Mutations in a minibinder against a tRNA deaminase

The target is tRNA(adenine(34)) deaminase from Helotiales: MTSPVVTWPEDAASMSEGERDVHVRFMREALVMAELALKTNEVPVGCVFVHDGKVIGRGMNATNASHNGTRHAEFIAISEILSSSTPKHHPSILQKCDLYVTIEPCIMCASLLRQFGVRKVWFGGGNERFGGTGGVLDIHLSNGRELGDKGEQRRIESDYEVSGGWLREEAIVFLRRFYVSGNEKAPEPKKEKKERVLKLDVEPVVKRAKVDG

The starting binder is: MTEAERKLYARLTPAQREVFHSPEMQLLKDNGFSARVVELFIKMDLAQDTDPEEFLRLGRELIKQ

Predicted complex (target, then binder):
């Protein structure tokens, strides 16, 4: 019996090759969005929503220097689906969507997804700091439910399934590139020591350069 | 705005009011999220990068909603 090394998430072993290929394909589309975020000096998280085999919404992090933390990829994609598409989708379409996102949704986004009734979430890398689908809290399960009146455990009907580890290493590489470069897109070579001393902060210059209109 | 949203807005700080008016918070309000959930999202947004303990505390409160 051959026991190949499994480089895919645990539940992928029970899927056909064709099924795995579908999820890998959509996860690669989410990675494209993450790469776009990296190029715009955003935390490189990207996502796509899939309905009936087709991407109907895309998002990437847009939480730029203006401390708007709610502009996570998931929020952006849902806003596109519900507000920008022509014709606009009814919110109930999200109940028939899978989300592919490069990094595990944070607690806030995991709650958003549950409220909209998203069917299943596929993610790449875990989110150990604020993960809401396994990393820190399990928002996707009966986590928001307590015991019933008679002490029985009851599942929340709007629970959704998650599957992590899809192209995890590729997702993590983008995160490492973002944090190694510090504050910009492409880093310049050889600038390790002097910057540590000089860096009071490059803050205000960016805001002034933005206003050329 | 609902009455609950109006009451919420009145007790927000200027920074929180800016988030209250964001397209993201409008998406929540337009889709029936309660004023309490909106309040928690606003506070979590502002705490995310500056106060990790508060972010998690608010997240646990959000679960109860």
């Amino acid at each position: 019996m051959t026991s190949p090394v499994v480089t895919w998430p645990e539940d992928a072993a029970s899927m056909s090759e064709g099924e795995r290929d579908v999820h890998v394909r959509f996860m690669r589309e989410a990675l494209v969005m993450a790469e776009l975020a990296l190029k715009t000096n955003e935390v490189p998280v990207g996502c796509v929503f899939v309905h009936d085999g087709k991407v109907i919404g895309r998002g990437m992090n847009a939480t730029n220097a203006s401390h708007n933390g709610t502009r996570h990829a998931e929020f952006i994609a849902i806003s596109e689906i519900l507000s920008s598409s022509t014709p606009k989708h009814h919110p109930s379409i999200l109940q028939k969507c899978d989300l592919y996102v490069t990094i595990e949704p944070c607690i806030m986004c995991a709650s958003l997804l549950r409220q909209f009734g998203v069917r299943k979430v596929w993610f790449g890398g875990g989110n150990e700091r604020f993960g809401g689908t396994g990393g820190v809290l399990d928002i996707h399960l009966s986590n928001g439910r307590e015991l019933g009146d008679k002490g029985e455990q009851r599942r929340i009907e709007s629970d959704y399934e998650v599957s992590g580890g899809w192209l995890r290493e590729e997702a993590i590489v983008f995160l490492r590139r973002f944090y190694v470069s510090g504050n910009e897109k492409a880093p310049e070579p050889k600038k390790e020591k002097k910057e540590r001393v000089l860096k009071l902060d490059v803050e205000p210059v960016v805001k002034r350069a933005k206003v050329d209109g | 705005m609902t009455e609950a949203e109006r009451k919420l807005y009145a007790r927000l700080t200027p920074a929180q009011r800016e988030v209250f008016h964001s397209p993201e918070m409008q998406l929540l309000k337009d889709n029936g999220f309660s004023a309490r959930v909106v309040e928690l999202f606003i506070k979590m947004d502002l705490a995310q990068d500056t106060d990790p303990e508060e972010f998690l505390r608010l997240g646990r409160e959000l679960i109860k909603q």

All structures and binding outcomes here are computed predictions, and none comes from an experiment.

The Phe55→Asp variant is predicted to bind the target worse than the starting binder, our parent sequence. In binder helix 5, Phe55 rests against the target's Ile107 and Phe130, which aspartate hardly reaches. A short, charged side chain seems a poor match for this nonpolar patch.

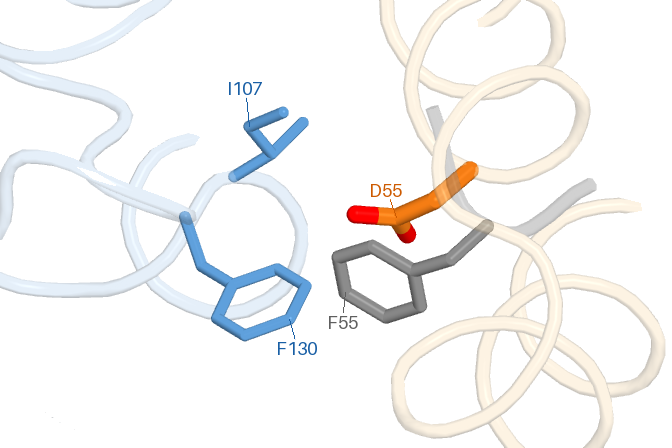
Phe55→Asp, with the old side chain in gray, the new one in orange, and target Ile107 and Phe130 in blue. Dashes in these pictures mark polar contacts in a single prediction; the text counts only contacts that most of the models share.

If the binder is given Phe33→Tyr, it is expected to bind the target far worse. This loop phenylalanine lies against target Leu112, Gln115 and Phe116, whereas tyrosine keeps only Gln115. The added hydroxyl may keep the rigid ring from settling beside the nonpolar residues.

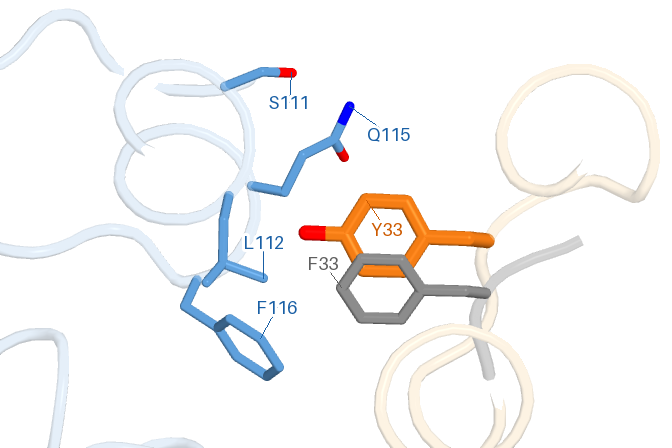
Phe33→Tyr beside target Leu112, Gln115 and Phe116.

Think of Gly59→Trp as a large downgrade to predicted binding. The glycine, in helix 5, only grazes target Ile107. Tryptophan reaches target Ile139, Ser142 and Asn143, but the binder shifts, parting its Phe33 from target Leu112 and its Phe41 from target Phe75. The bulky ring probably disturbs the fit elsewhere.

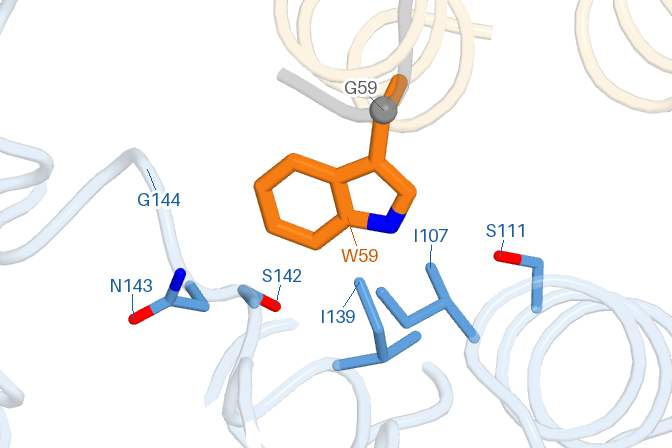
Gly59→Trp beside target Ile107, Ile139, Ser142 and Asn143.

What is modeled in this design is Phe33→Met, and it appears to enhance binding. Methionine keeps target Gln115 and Phe116 but gives up Leu112. As the binder resettles, its Asn31 meets target Pro91 and its Leu56 meets target Ile107 and Leu137, although its Gln48 loses a hydrogen bond to the target backbone. A flexible nonpolar chain may allow better seating than a ring does. This becomes the parent sequence.

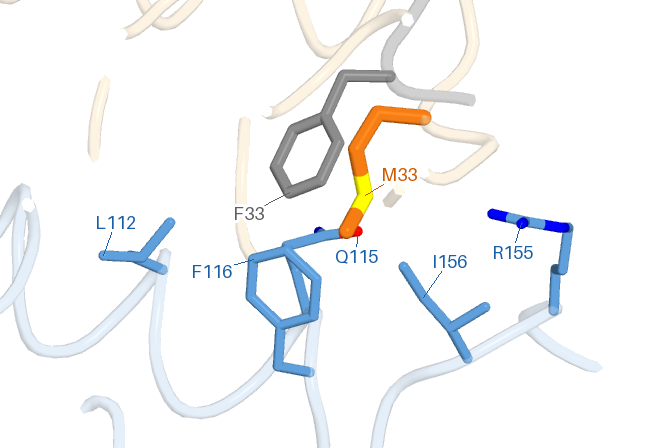
Phe33→Met beside target Leu112, Gln115 and Phe116.

The Met33→Thr mutant is predicted to bind about as well as the parent sequence. Threonine trades packing against target Gln115 and Phe116 for a hydrogen bond to Gln115. The binder moves, bringing its Leu28 onto target Leu112 and Gln115 while its Leu27 leaves target Ile78. Gains and losses seem to cancel, and Met33 stays.

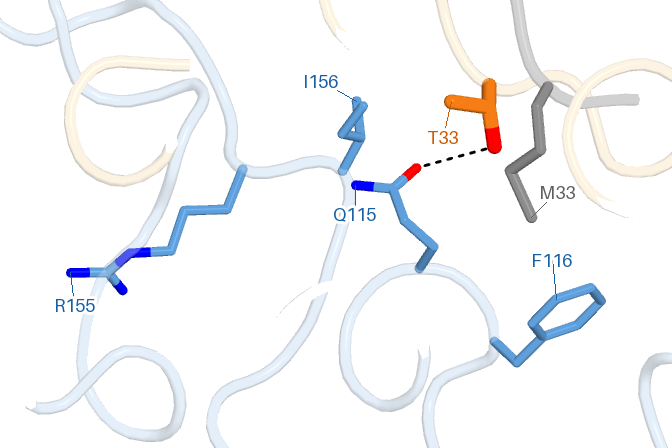
Met33→Thr beside target Gln115 and Phe116.

The Phe41→Glu variant binds the target worse, according to the prediction. From helix 4, Phe41 contacts target Phe75, Met108, Ser111 and Leu112, while glutamate retains only Met108. Losing the ring and placing a charge on this largely hydrophobic surface are both likely costs.

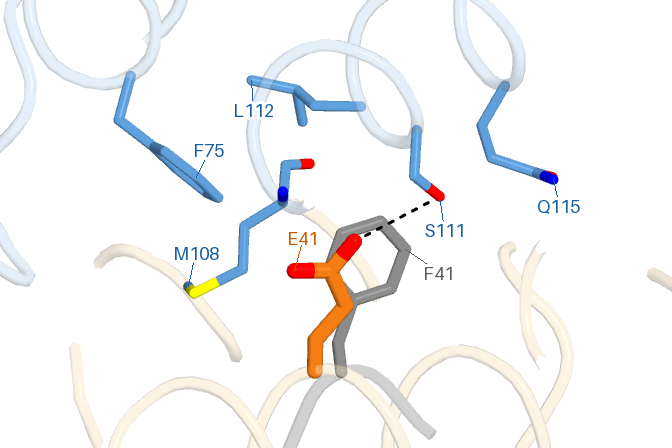
Phe41→Glu beside target Phe75, Met108, Ser111 and Leu112.

If the binder is given Asn31→Gln, it is expected to bind worse. Either amide, projecting from helix 3, touches target Pro91 and Phe116, so the local contacts do not explain the result. The longer chain may act by displacing the binder, whose Val37 leaves target Gln115 and whose Leu56 leaves target Val136 and Leu137.

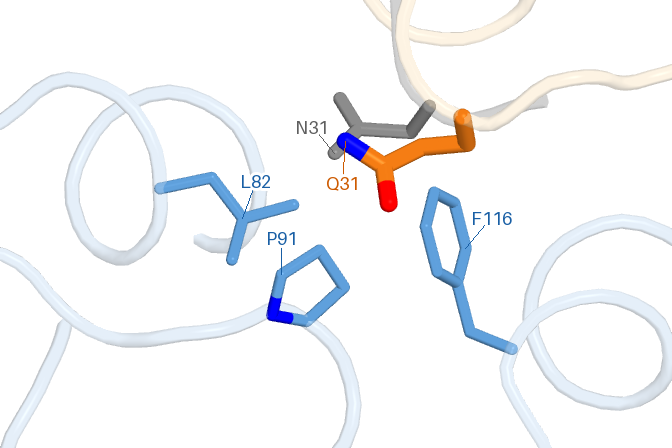
Asn31→Gln beside target Leu82, Pro91 and Phe116.

Think of Val37→Ser as a predicted downgrade to binding. Valine, in helix 4, leans on target Gln115. With serine the binder shifts and that contact nearly vanishes, which suggests that serine is too small to bridge the gap.

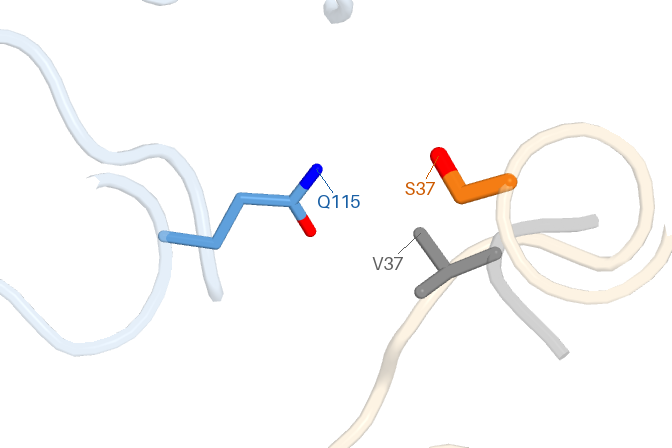
Val37→Ser beside target Gln115.

The design modeled here is Phe41→Tyr/Lys64→Gln, and it appears to impair binding. Tyrosine still sits against target Phe75 and Met108. In place of packing against Ser111 and Leu112, it hydrogen bonds to Ser111 and the backbone of Met108 and Leu112. The binder also shifts away from target Leu82 and Pro91. Neither residue at binder position 64 makes lasting contact, so tyrosine is the likelier cause, though it is not tested alone. New hydrogen bonds need not improve a design.

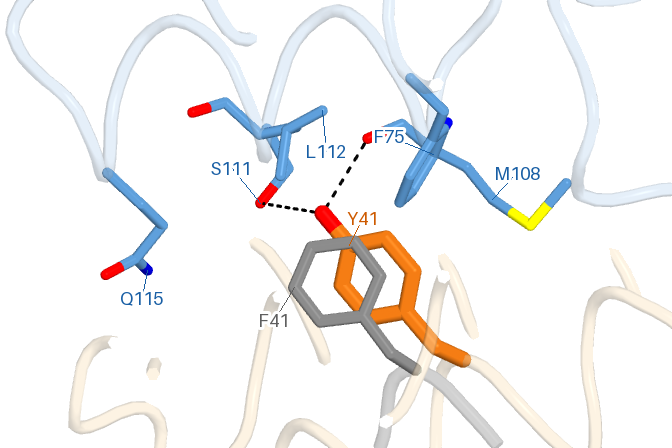
Phe41→Tyr beside target Phe75, Met108, Ser111 and Leu112.

The Met33→Gln mutant is expected to bind less avidly than the parent sequence. Glutamine is close to methionine in length, yet it keeps only target Gln115 and loses Phe116. Threonine also loses Phe116, but it gains a hydrogen bond and contacts elsewhere, compensation that glutamine seems to lack.

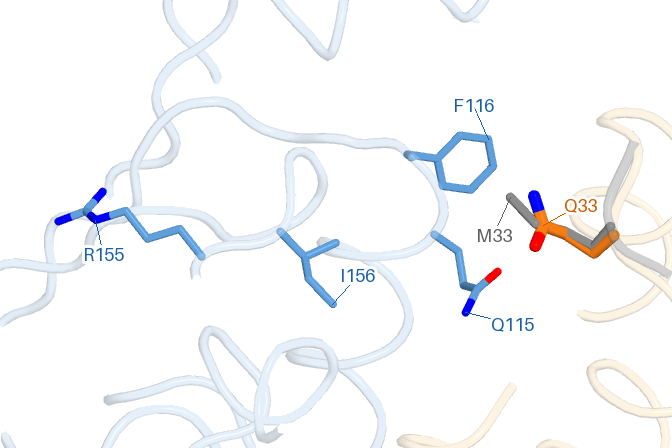
Met33→Gln beside target Gln115 and Phe116.

The Met44→His/Lys64→Met variant is predicted to bind worse. In helix 4, Met44 covers target Ile107 and Met108. Histidine keeps Met108 but leaves Ile107 and hydrogen bonds to the backbone of target Gly69. The binder's Met64, unlike the lysine, reaches target Leu137 and Ile139. Lost packing at Ile107 and a shift of the binder may outweigh these gains, but the two mutations cannot be judged separately.

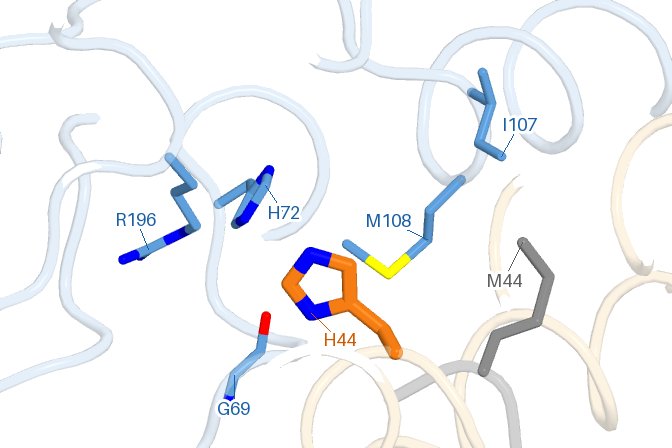
Met44→His beside target Gly69, Ile107 and Met108.

If the binder is given Val37→Arg, its predicted binding is about the same. Arginine preserves valine's contact with target Gln115, hydrogen bonds to Ser111 and Gln115, and forms a salt bridge with Glu157. However, the repositioned binder loses contact between its Met33 and target Phe116, and between its Leu27 and target Ile78. These losses may offset the polar gains, and Val37 stays.

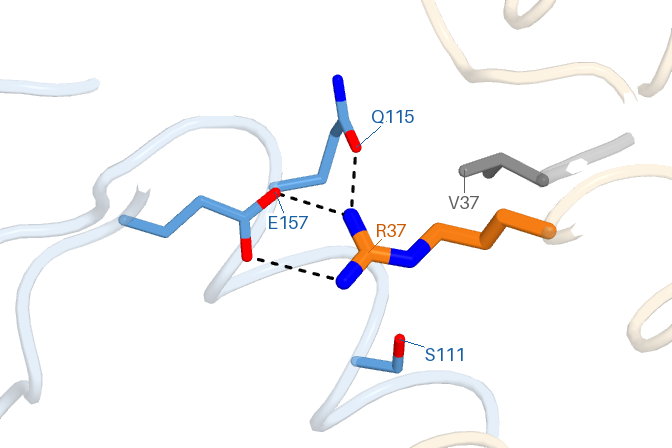
Val37→Arg beside target Ser111, Gln115 and Glu157.

Think of Glu24→Asp/Phe55→Tyr as a predicted upgrade to binding. In helix 3, the shorter Asp24 keeps the salt bridge to target Arg71 and the contact with Phe75, while letting go of Asn68 and Thr70. Tyr55 keeps a ring against target Ile107 and Phe130 and adds hydrogen bonds to the backbone of Ile107 and Met108. A hydroxyl that finds partners while the ring stays seated plausibly helps, although neither mutation is tested alone. Both enter the parent sequence.

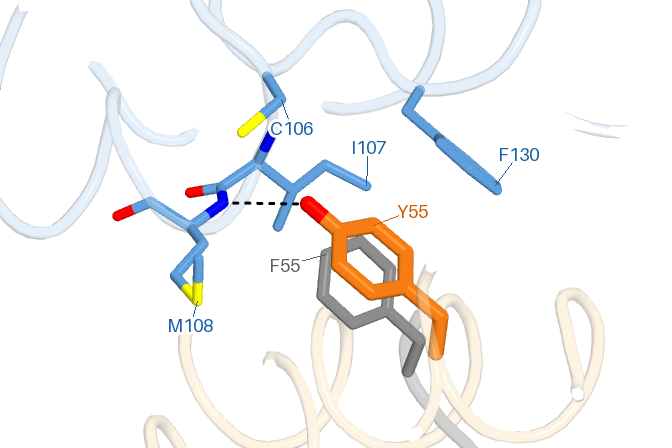
Phe55→Tyr beside target Ile107, Met108 and Phe130.

What is modeled in this case is Leu27→Val/Leu62→Ala, and it appears to weaken binding. In helix 3, residue 27 moves from target Ile78 to Ser79, Leu82 and Ser83. In helix 5, alanine all but loses leucine's contact with target Ser111. The binder's Asn31 also leaves target Phe116. Shorter side chains may loosen the fit, but either mutation could be responsible.

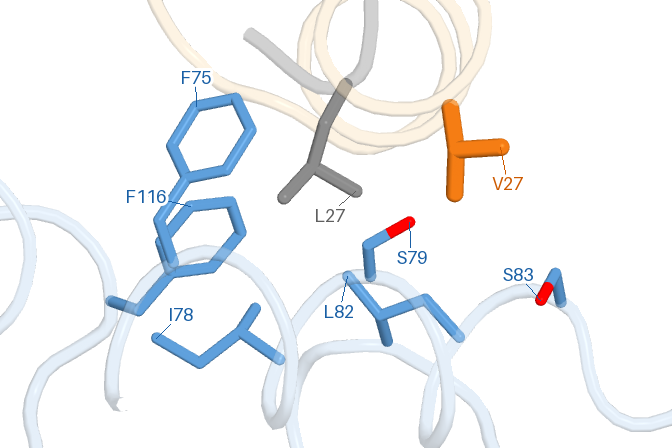
Leu27→Val beside target Ile78, Ser79, Leu82 and Ser83.

The Ile63→Arg mutant is predicted to bind more avidly than the parent sequence. Isoleucine, in helix 5, touches target Leu137, Ile139 and Asn143. Arginine still lies against Ile139 and hydrogen bonds to Asn143 and the backbone of Asp138. Its long stem and polar tip seem to suit a target loop that offers both hydrophobic surface and hydrogen bond acceptors. The mutation is kept.

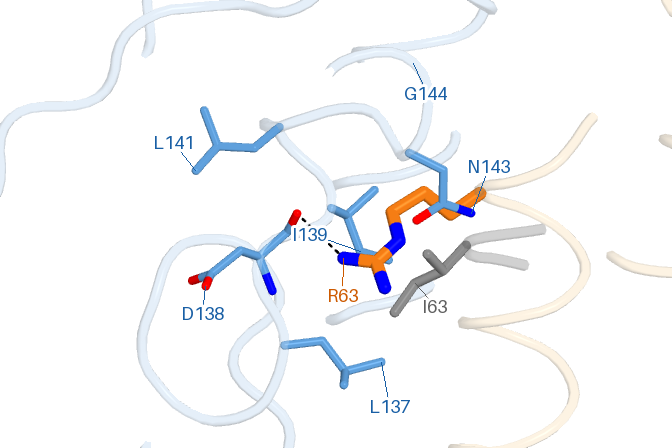
Ile63→Arg beside target Leu137, Asp138, Ile139 and Asn143.

The best design overall carries Glu24→Asp/Phe33→Met/Phe55→Tyr/Ile63→Arg. It is predicted to bind far better than the starting binder, and its interface is modeled with confidence.

Its sequence is: MTEAERKLYARLTPAQREVFHSPDMQLLKDNGMSARVVELFIKMDLAQDTDPEEYLRLGRELRKQ

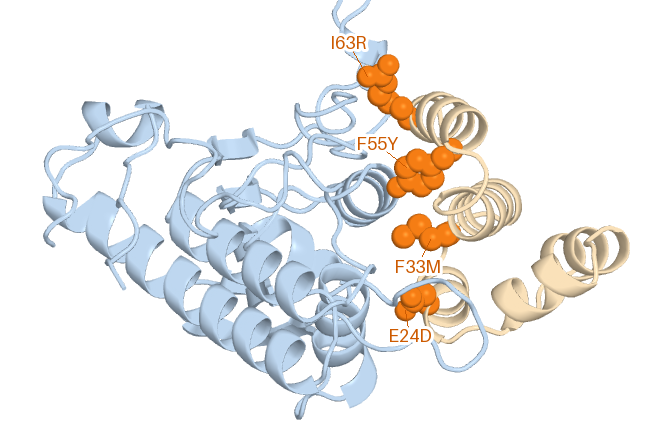
The final complex, with the target in pale blue, the binder in pale orange, and side chains that differ from the start as orange spheres.

The predictions favor a binder with a hydrophobic center: Phe41 against target Phe75, Met108 and Leu112, Met44 against Ile107 and Met108, and an aromatic ring at position 55 against Ile107 and Phe130. In the best design that ring is a tyrosine that also bonds to the target backbone, accompanied by Asp24 pairing with target Arg71.

Around this center, they favor methionine or threonine at binder position 33 and valine or arginine at 37, all facing target Gln115. They also favor asparagine over glutamine at 31, and arginine at 63 to reach the target loop around Asp138 and Asn143.

They disfavor acidic residues at binder positions 41 and 55, tryptophan in place of Gly59, tyrosine or glutamine at 33, and serine at 37. On the weaker evidence of paired mutations, they also argue against tyrosine at 41, histidine at 44, and shortening Leu27 and Leu62 together.